# Editing a minibinder against a Paludibacter transcriptional regulator

The target was a putative two-component transcriptional regulator of the winged helix family from Paludibacter, possibly just one domain of it.

Target sequence: MENERIIFKAHSEALEKLLKTPSYTIGAYSIDVQKKTLTLGAETTRLTNKELHLLILLAANPNVMLERKYLLETIWDENNYFNGRSMDVYLCKLRKLLKADTNLIIINIHGKGYKLIAPSK

Starting binder, 89 residues: PSRIERFVQIMKGMLAEVKAAGAAGDYERIRRLVVEKARTAKPILSYLADFMKALERRGPDEEQEAYVDEFMALADEYEEFAKEQLKNQ

Predicted starting complex, target first:
């Protein structure tokens, strides 16, 4: 019972700060935070909340490994096995969403976390 | 129907149930349903994560991946609906 109530916890302070920025660029894509969309050229895709949150967190930290615990606590408010599995599904979806820009790679650093590989600017 | 397609139907049922509780203003029922949804959805998420990882070896499965996308979107919609209903409760 008590464990299940934590899914209603507010966004973390770090995520709330990132959500104040109206847009992000990640390679050839643009992200509209308010509309929750990912755009490449003329094609726009709607994002779920979890997709948006993961994507802006990665986009704000390119080429830096984000620890699994950090991602789970920031986006899901709790690091546990089942939230970890949910995150893994979303990261696979993000890989698919970003595949048109071959310079972007989301790598899984097994047991540690995820990193967005993007060209330096 | 495939296993993932059946998971989508389960999630649709749970979403319909929580929406009905919301329309009735039955916030105690919403709280119980949130617990039941979490219990039901967690093993499903584990299966979906393993499925998506296995596609790296087996190659893309566009139809089943679409069902995964649908499940995740429904689960997200459920969470947002329940959160909004319980916001001032």
């Amino acid at each position: 019972m008590e464990n299940e109530r934590i899914i209603f916890k507010a966004h973390s302070e770090a995520l709330e700060k990132l959500l104040k920025t109206p847009s992000y660029t990640i390679g050839a894509y643009s992200i509209d935070v308010q509309k929750k969309t990912l755009t490449l050229g003329a094609e726009t895709t709607r994002l779920t909340n979890k997709e948006l949150h993961l994507l802006i967190l990665l986009a704000a930290n390119p080429n830096v490994m984000l620890e699994r615990k950090y991602l789970l606590e920031t986006i899901w408010d709790e690091n546990n096995y089942f939230n970890g599995r949910s995150m893994d599904v979303y990261l696979c979806k993000l890989r698919k969403l970003l595949k048109a820009d071959t310079n972007l790679i989301i790598i899984n650093i097994h047991g540690k976390g995820y990193k967005l590989i993007a060209p330096s600017k | 129907p495939s296993r993932i397609e059946r998971f989508v139907q389960i999630m649709k049922g749970m979403l319909a149930e929580v929406k009905a509780a919301g329309a009735a203003g039955d916030y105690e029922r919403i709280r119980r349903l949130v617990v039941e949804k979490a219990r039901t959805a967690k093993p499903i998420l584990s299966y979906l994560a393993d499925f998506m990882k296995a596609l790296e070896r087996r190659g893309p499965d566009e139809e089943q991946e679409a069902y995964v996308d649908e499940f995740m979107a429904l689960a997200d919609e459920y969470e947002e609906f329940a959160k909004e209903q319980l916001k001032n409760q």

The site centred on a helical stretch of the target, where Ser86, Val89, Tyr90 and Cys92 lay among the positively charged Arg85, Lys93 and Lys96. Target Asn49 and Lys50 extended this surface, which the binder met with its second and third helices. All structures and binding changes here are computational predictions, not laboratory observations.

Each variant was made from the parent, meaning the best binder so far, and compared with it.

## 1. Glu65Leu + Ala82Glu

The Glu65Leu + Ala82Glu variant was predicted to associate less readily than the parent. On binder helix 3, position 65 traded a salt bridge with target Lys96 for nonpolar contact with it, while position 82 had no stable target contact before or after. Either edit could have caused the loss.

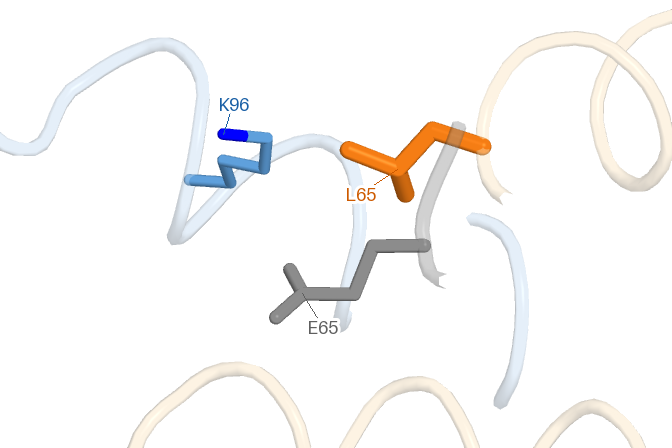
Glu65Leu beside target Lys96, with the old side chain gray, the new one orange and the target blue. In every panel, a dashed line is a polar contact in that particular model; the description keeps to bonds found in a majority of the models.

## 2. Met72Glu

The Met72Glu form gripped the target far less tightly in the prediction. Methionine on binder helix 3 had rested against target Val89 and Tyr90, and the variant could not be placed reliably. Burying a charge against that hydrophobic patch was probably costly.

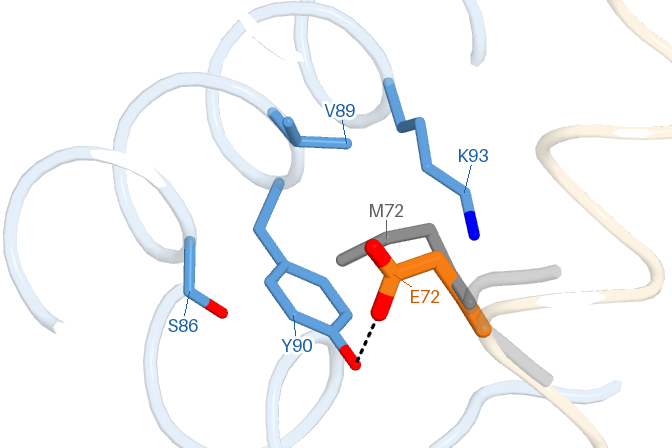
Met72Glu with target Ser86, Val89, Tyr90 and Lys93.

## 3. Asp76Pro

Against the parent, Asp76Pro lost heavily on predicted binding. The aspartate had hydrogen-bonded to target Tyr90, and no trustworthy bound arrangement emerged with proline. Lacking a backbone amide hydrogen, proline may have disrupted binder helix 3.

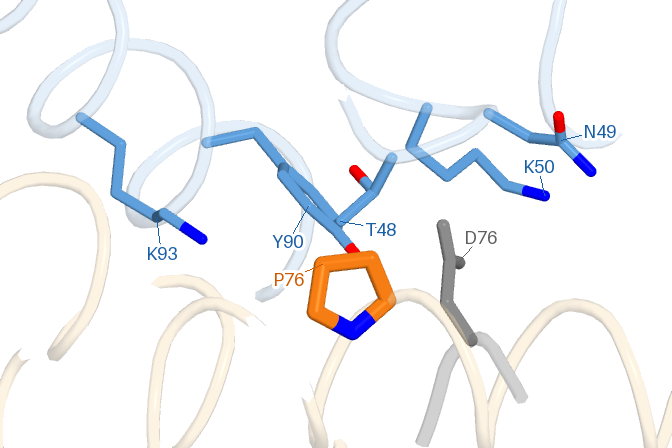
Asp76Pro laid onto the parent's pose, near target Asn49, Lys50 and Tyr90.

## 4. Asp76Gln

One would expect the Asp76Gln variant to bind about as tightly as the parent. Glutamine gave up the hydrogen bond and only grazed target Asn49, Lys50 and Tyr90. That suggested proline's problem lay more in the backbone than in the missing bond. The starting design remained the parent.

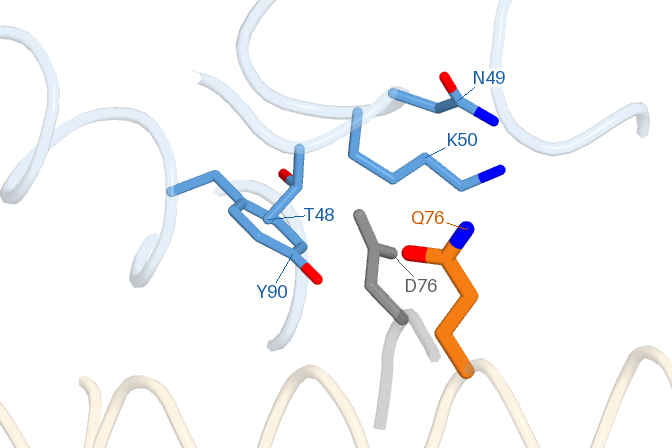
Asp76Gln with target Thr48, Asn49, Lys50 and Tyr90.

## 5. Lys53Gln

For Lys53Gln, predicted binding was higher. Lysine on binder helix 2 had held a positive charge near target Arg85, whereas neutral glutamine just brushed target Arg85, Asp88 and Cys92. Relief of that repulsion plausibly helped, even though binder Asp76 lost its hydrogen bond to target Tyr90 and binder Lys83 came near target Lys50. This variant became the parent.

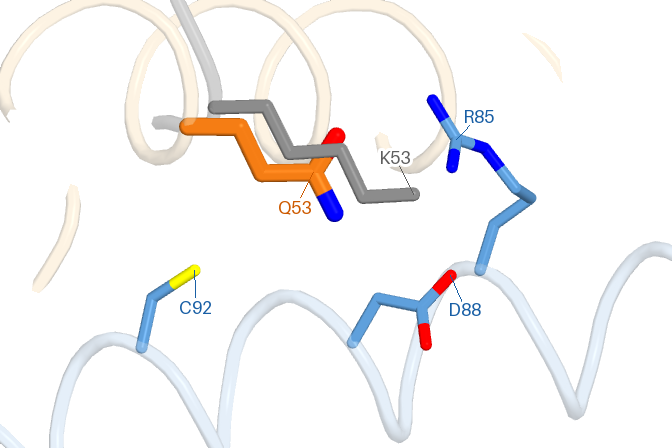
Lys53Gln with target Arg85, Asp88 and Cys92.

## 6. Asp69Arg + Lys83Gln

With Asp69Arg + Lys83Gln, computed binding came out far weaker, and the binder's placement was uncertain. On helix 3, binder Asp69 had formed a salt bridge with target Lys93, and binder Lys83 had sat near target Lys50. Facing a lysine with arginine seemed the likelier culprit, though neither edit was tested alone.

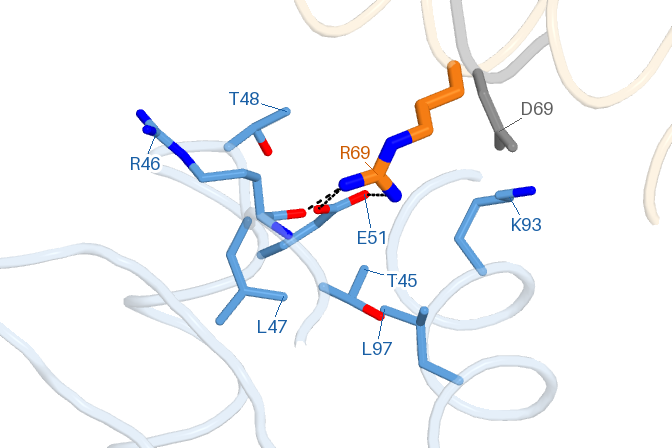
Asp69Arg with target Arg46, Glu51 and Lys93.

## 7. Met52Phe + Gln53Asp

The Met52Phe + Gln53Asp variant was modelled as associating less readily. On binder helix 2, phenylalanine kept methionine's contact with target Cys92, while aspartate retained only a glancing contact with that residue. Binder Leu48 settled against target Val89, but binder Glu56 lost its salt bridge to target Arg95. That loss may have mattered, although the two edits' effects could not be separated.

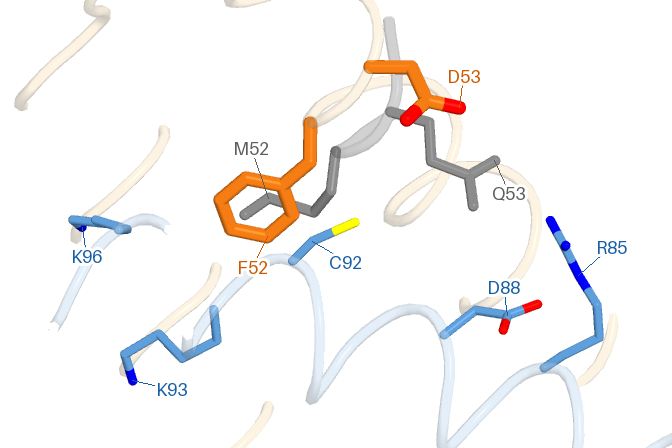
Met52Phe + Gln53Asp with target Arg85, Asp88 and Cys92.

## 8. Val68Met

The Val68Met form was predicted to grip about as tightly as the parent. Both side chains on binder helix 3 scarcely reached target Val89, so the extra length apparently added little. Binder Glu65 lost its packing against target Lys96, and binder Lys83 moved away from target Lys50. The edit was not kept.

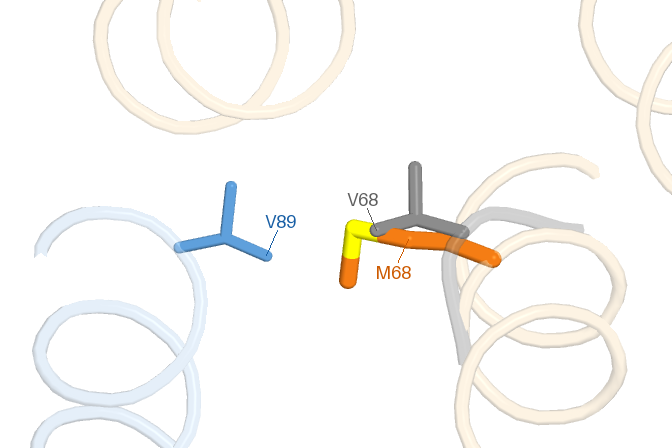
Val68Met beside target Val89.

## 9. Ile4Leu + Ala75Glu

Against the parent, Ile4Leu + Ala75Glu won on predicted binding. Neither position, on binder helices 1 and 3 respectively, made a lasting target contact before or after. Elsewhere, binder Met72 gained a backbone hydrogen bond to target Tyr90, and binder Lys83 left the vicinity of target Lys50. The benefit may have been indirect and could not be assigned to either edit. Both were carried forward.

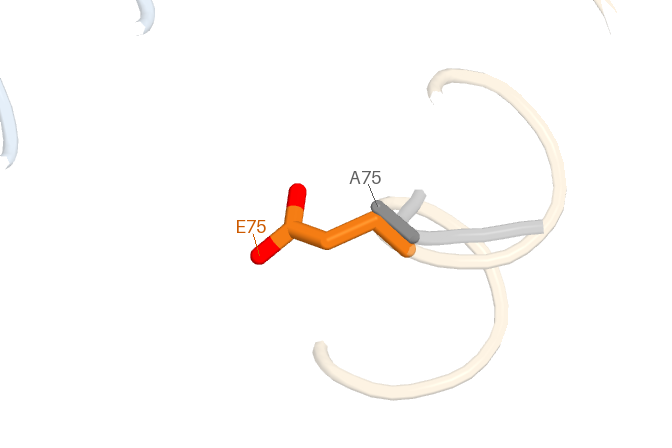
Ala75Glu, with no target residue close enough to draw.

## 10. Ala49Asn

One would expect the Ala49Asn variant to bind far more weakly than the parent. Alanine on binder helix 2 had nestled against target Arg85, while asparagine only skimmed target Arg85, Asp88, Val89 and Cys92. Binder Lys42 gained contact with target Tyr81, but binder Asp50 lost its salt bridge to target Arg85. The larger, polar side chain probably spoiled a close fit.

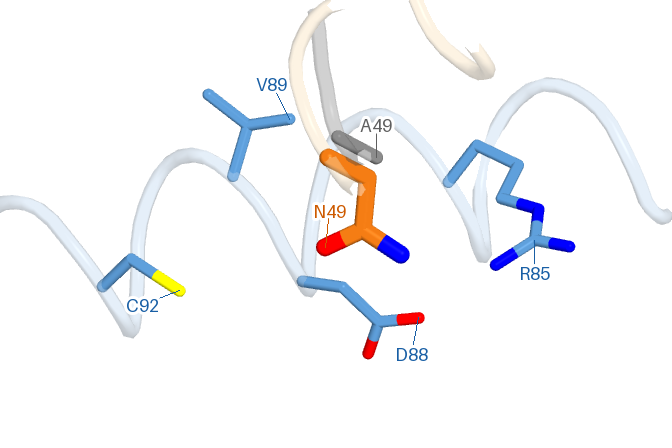
Ala49Asn with target Arg85, Asp88, Val89 and Cys92.

## 11. Pro1Met

For Pro1Met, computed binding held about steady. Neither residue engaged the target consistently from the binder's N-terminal loop, and the parent stayed.

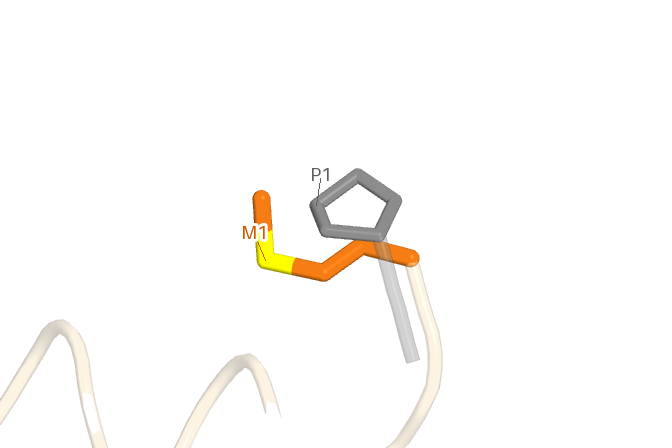
Pro1Met, with no target residue within drawing range.

## 12. Lys42Ile + Leu45Thr

With Lys42Ile + Leu45Thr, modelled binding came out weaker. On binder helix 2, position 42 stayed against target Phe82, while position 45 kept its contact with target Ser86 and added target Arg85. The contacts did not explain the drop, though both new residues are beta-branched, a shape that helices tend to disfavor.

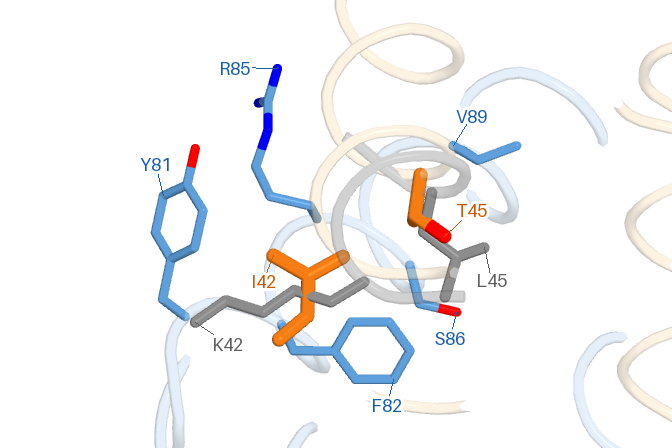
Lys42Ile + Leu45Thr with target Phe82, Arg85 and Ser86.

## 13. Gln53Leu

The Gln53Leu variant was predicted to associate less readily than the parent. Leucine replaced glutamine's light contacts with packing against target Cys92, and binder Met72 lost its backbone hydrogen bond to target Tyr90. Being uncharged was apparently not the whole story here: a polar side chain may better suit the nearby target Arg85 and Asp88.

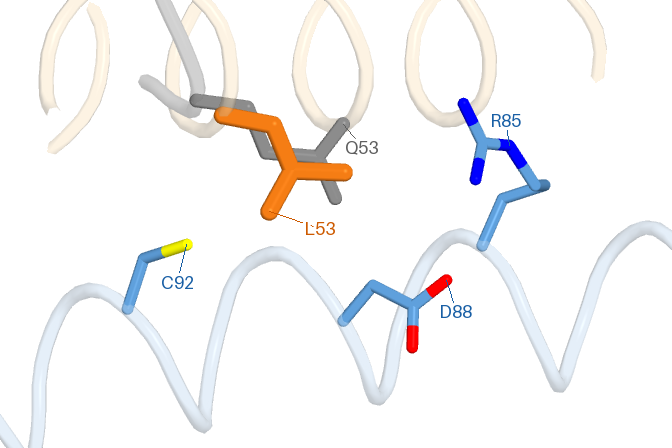
Gln53Leu with target Arg85, Asp88 and Cys92.

## 14. Leu45Trp

The Leu45Trp form gripped the target far more tightly in the prediction. Where leucine had leaned on target Ser86, tryptophan spanned target Ser86, Val89 and Tyr90. Its broad ring probably covered enough hydrophobic surface to outweigh losses elsewhere, including hydrogen bonds from binder Ser46 to target Tyr81 and from binder Met72 to target Tyr90. This variant became the parent.

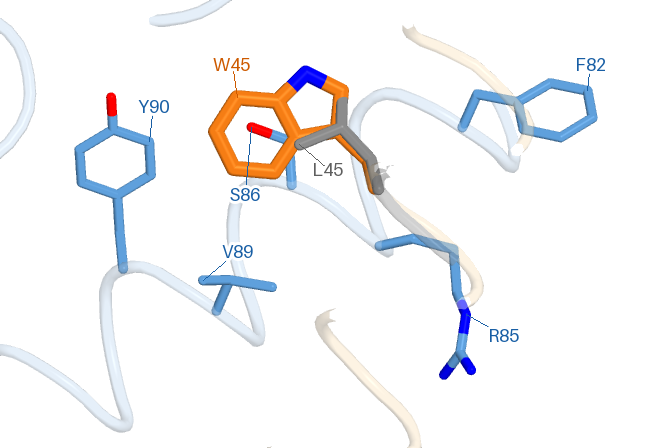
Leu45Trp with target Phe82, Arg85, Ser86, Val89 and Tyr90.

## 15. Glu65Ala

Against the parent, Glu65Ala roughly tied on predicted binding and was not kept. The salt bridge to target Lys96 gave way to a faint contact, while binder Trp45 and Glu56 gained packing against target Arg85 and Cys92, respectively. The bridge seemed dispensable, so its loss alone may not explain the first variant.

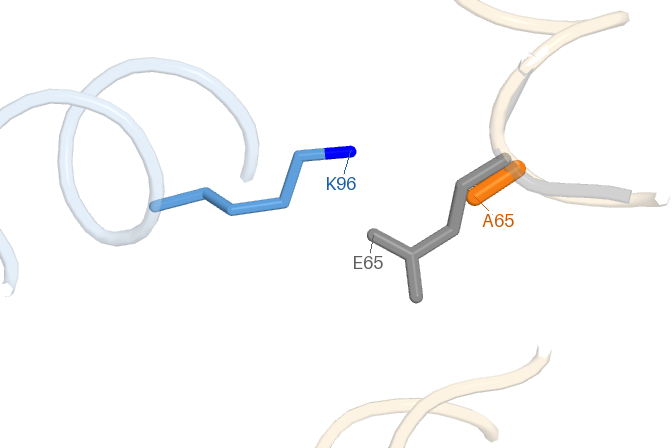
Glu65Ala beside target Lys96.

## 16. Leu48Ala + Met52Ile

One would expect the Leu48Ala + Met52Ile variant to bind about as tightly as the parent. On binder helix 2, position 48 still only grazed target Val89, and isoleucine preserved the contact with target Cys92. Binder Ser46 lost a hydrogen bond to target Arg85, and binder Glu56 its bridge to target Arg95, suggesting neither was essential. The parent stayed.

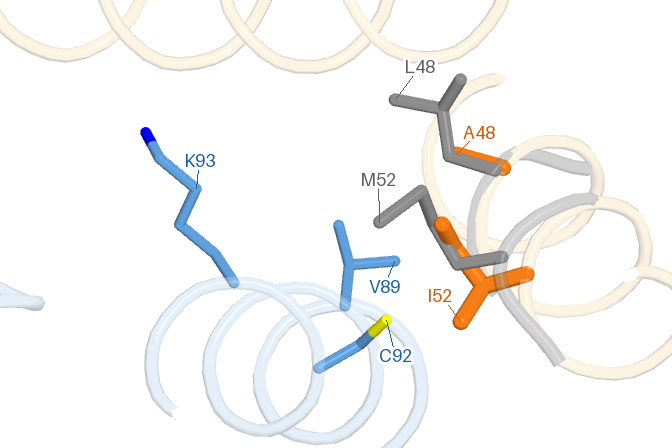
Leu48Ala + Met52Ile with target Val89, Cys92 and Lys93.

## 17. Leu48Phe + Leu86Ile

For Leu48Phe + Leu86Ile, predicted binding was about level, and neither edit was kept. Phenylalanine made fuller contact with target Val89, and binder position 86, on helix 3, added target Glu4 to its contact with target Phe8. These gains may have been offset as binder Met72 lost target Val89 and binder Glu56 lost its bridge to target Arg95.

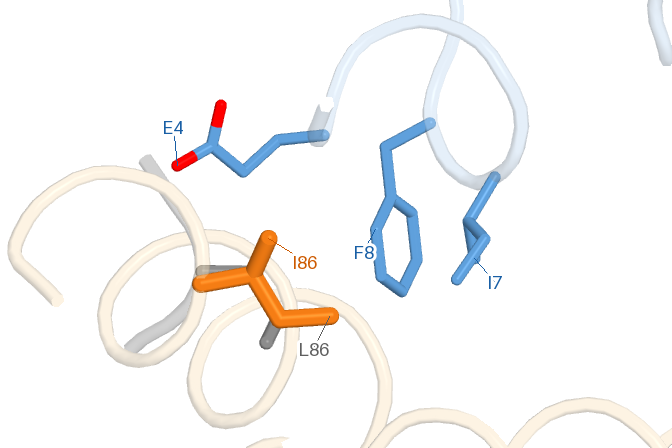
Leu86Ile with target Glu4, Ile7 and Phe8.

## The final design and what the target wants

The best design was variant 14, carrying Ile4Leu + Leu45Trp + Lys53Gln + Ala75Glu. It was predicted to bind far better than the start, with a confidently modelled interface.

Final sequence: PSRLERFVQIMKGMLAEVKAAGAAGDYERIRRLVVEKARTAKPIWSYLADFMQALERRGPDEEQEAYVDEFMALEDEYEEFAKEQLKNQ

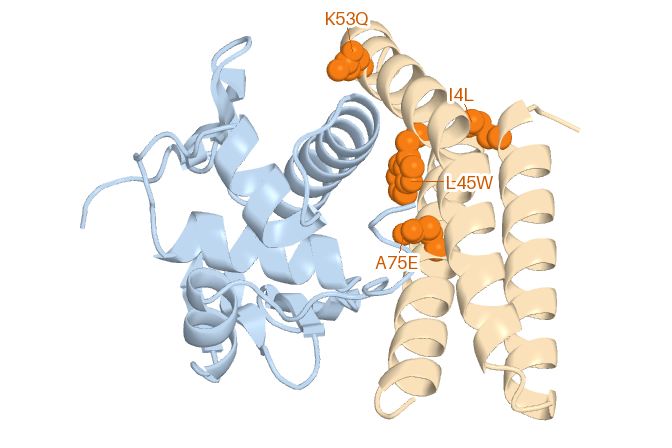
The final complex, with the target pale blue, the binder pale orange and side chains that differ from the start as orange spheres.

The predictions favored a hydrophobic centre, with binder Trp45 and Met72 covering target Val89 and Tyr90. Beside it, they favored a small alanine at binder position 49 and a neutral, polar glutamine at 53, both near target Arg85. A nonpolar residue at binder position 52 covered target Cys92, while binder Val34 and Leu86 helped cover target Phe8.

Acidic residues complemented the basic rim: binder Asp50 paired with target Arg85, binder Asp69 with target Lys93 and Lys96, and binder Glu79 with target Lys50. Not every acid appeared necessary, since binder positions 65 and 76 each tolerated a neutral replacement.

The predictions argued against a negative charge at binder position 72, proline at 76, a larger polar residue at 49, and lysine or leucine at 53. Arginine at 69 and beta-branched residues at 42 and 45 also looked unfavorable, though only on the evidence of paired edits.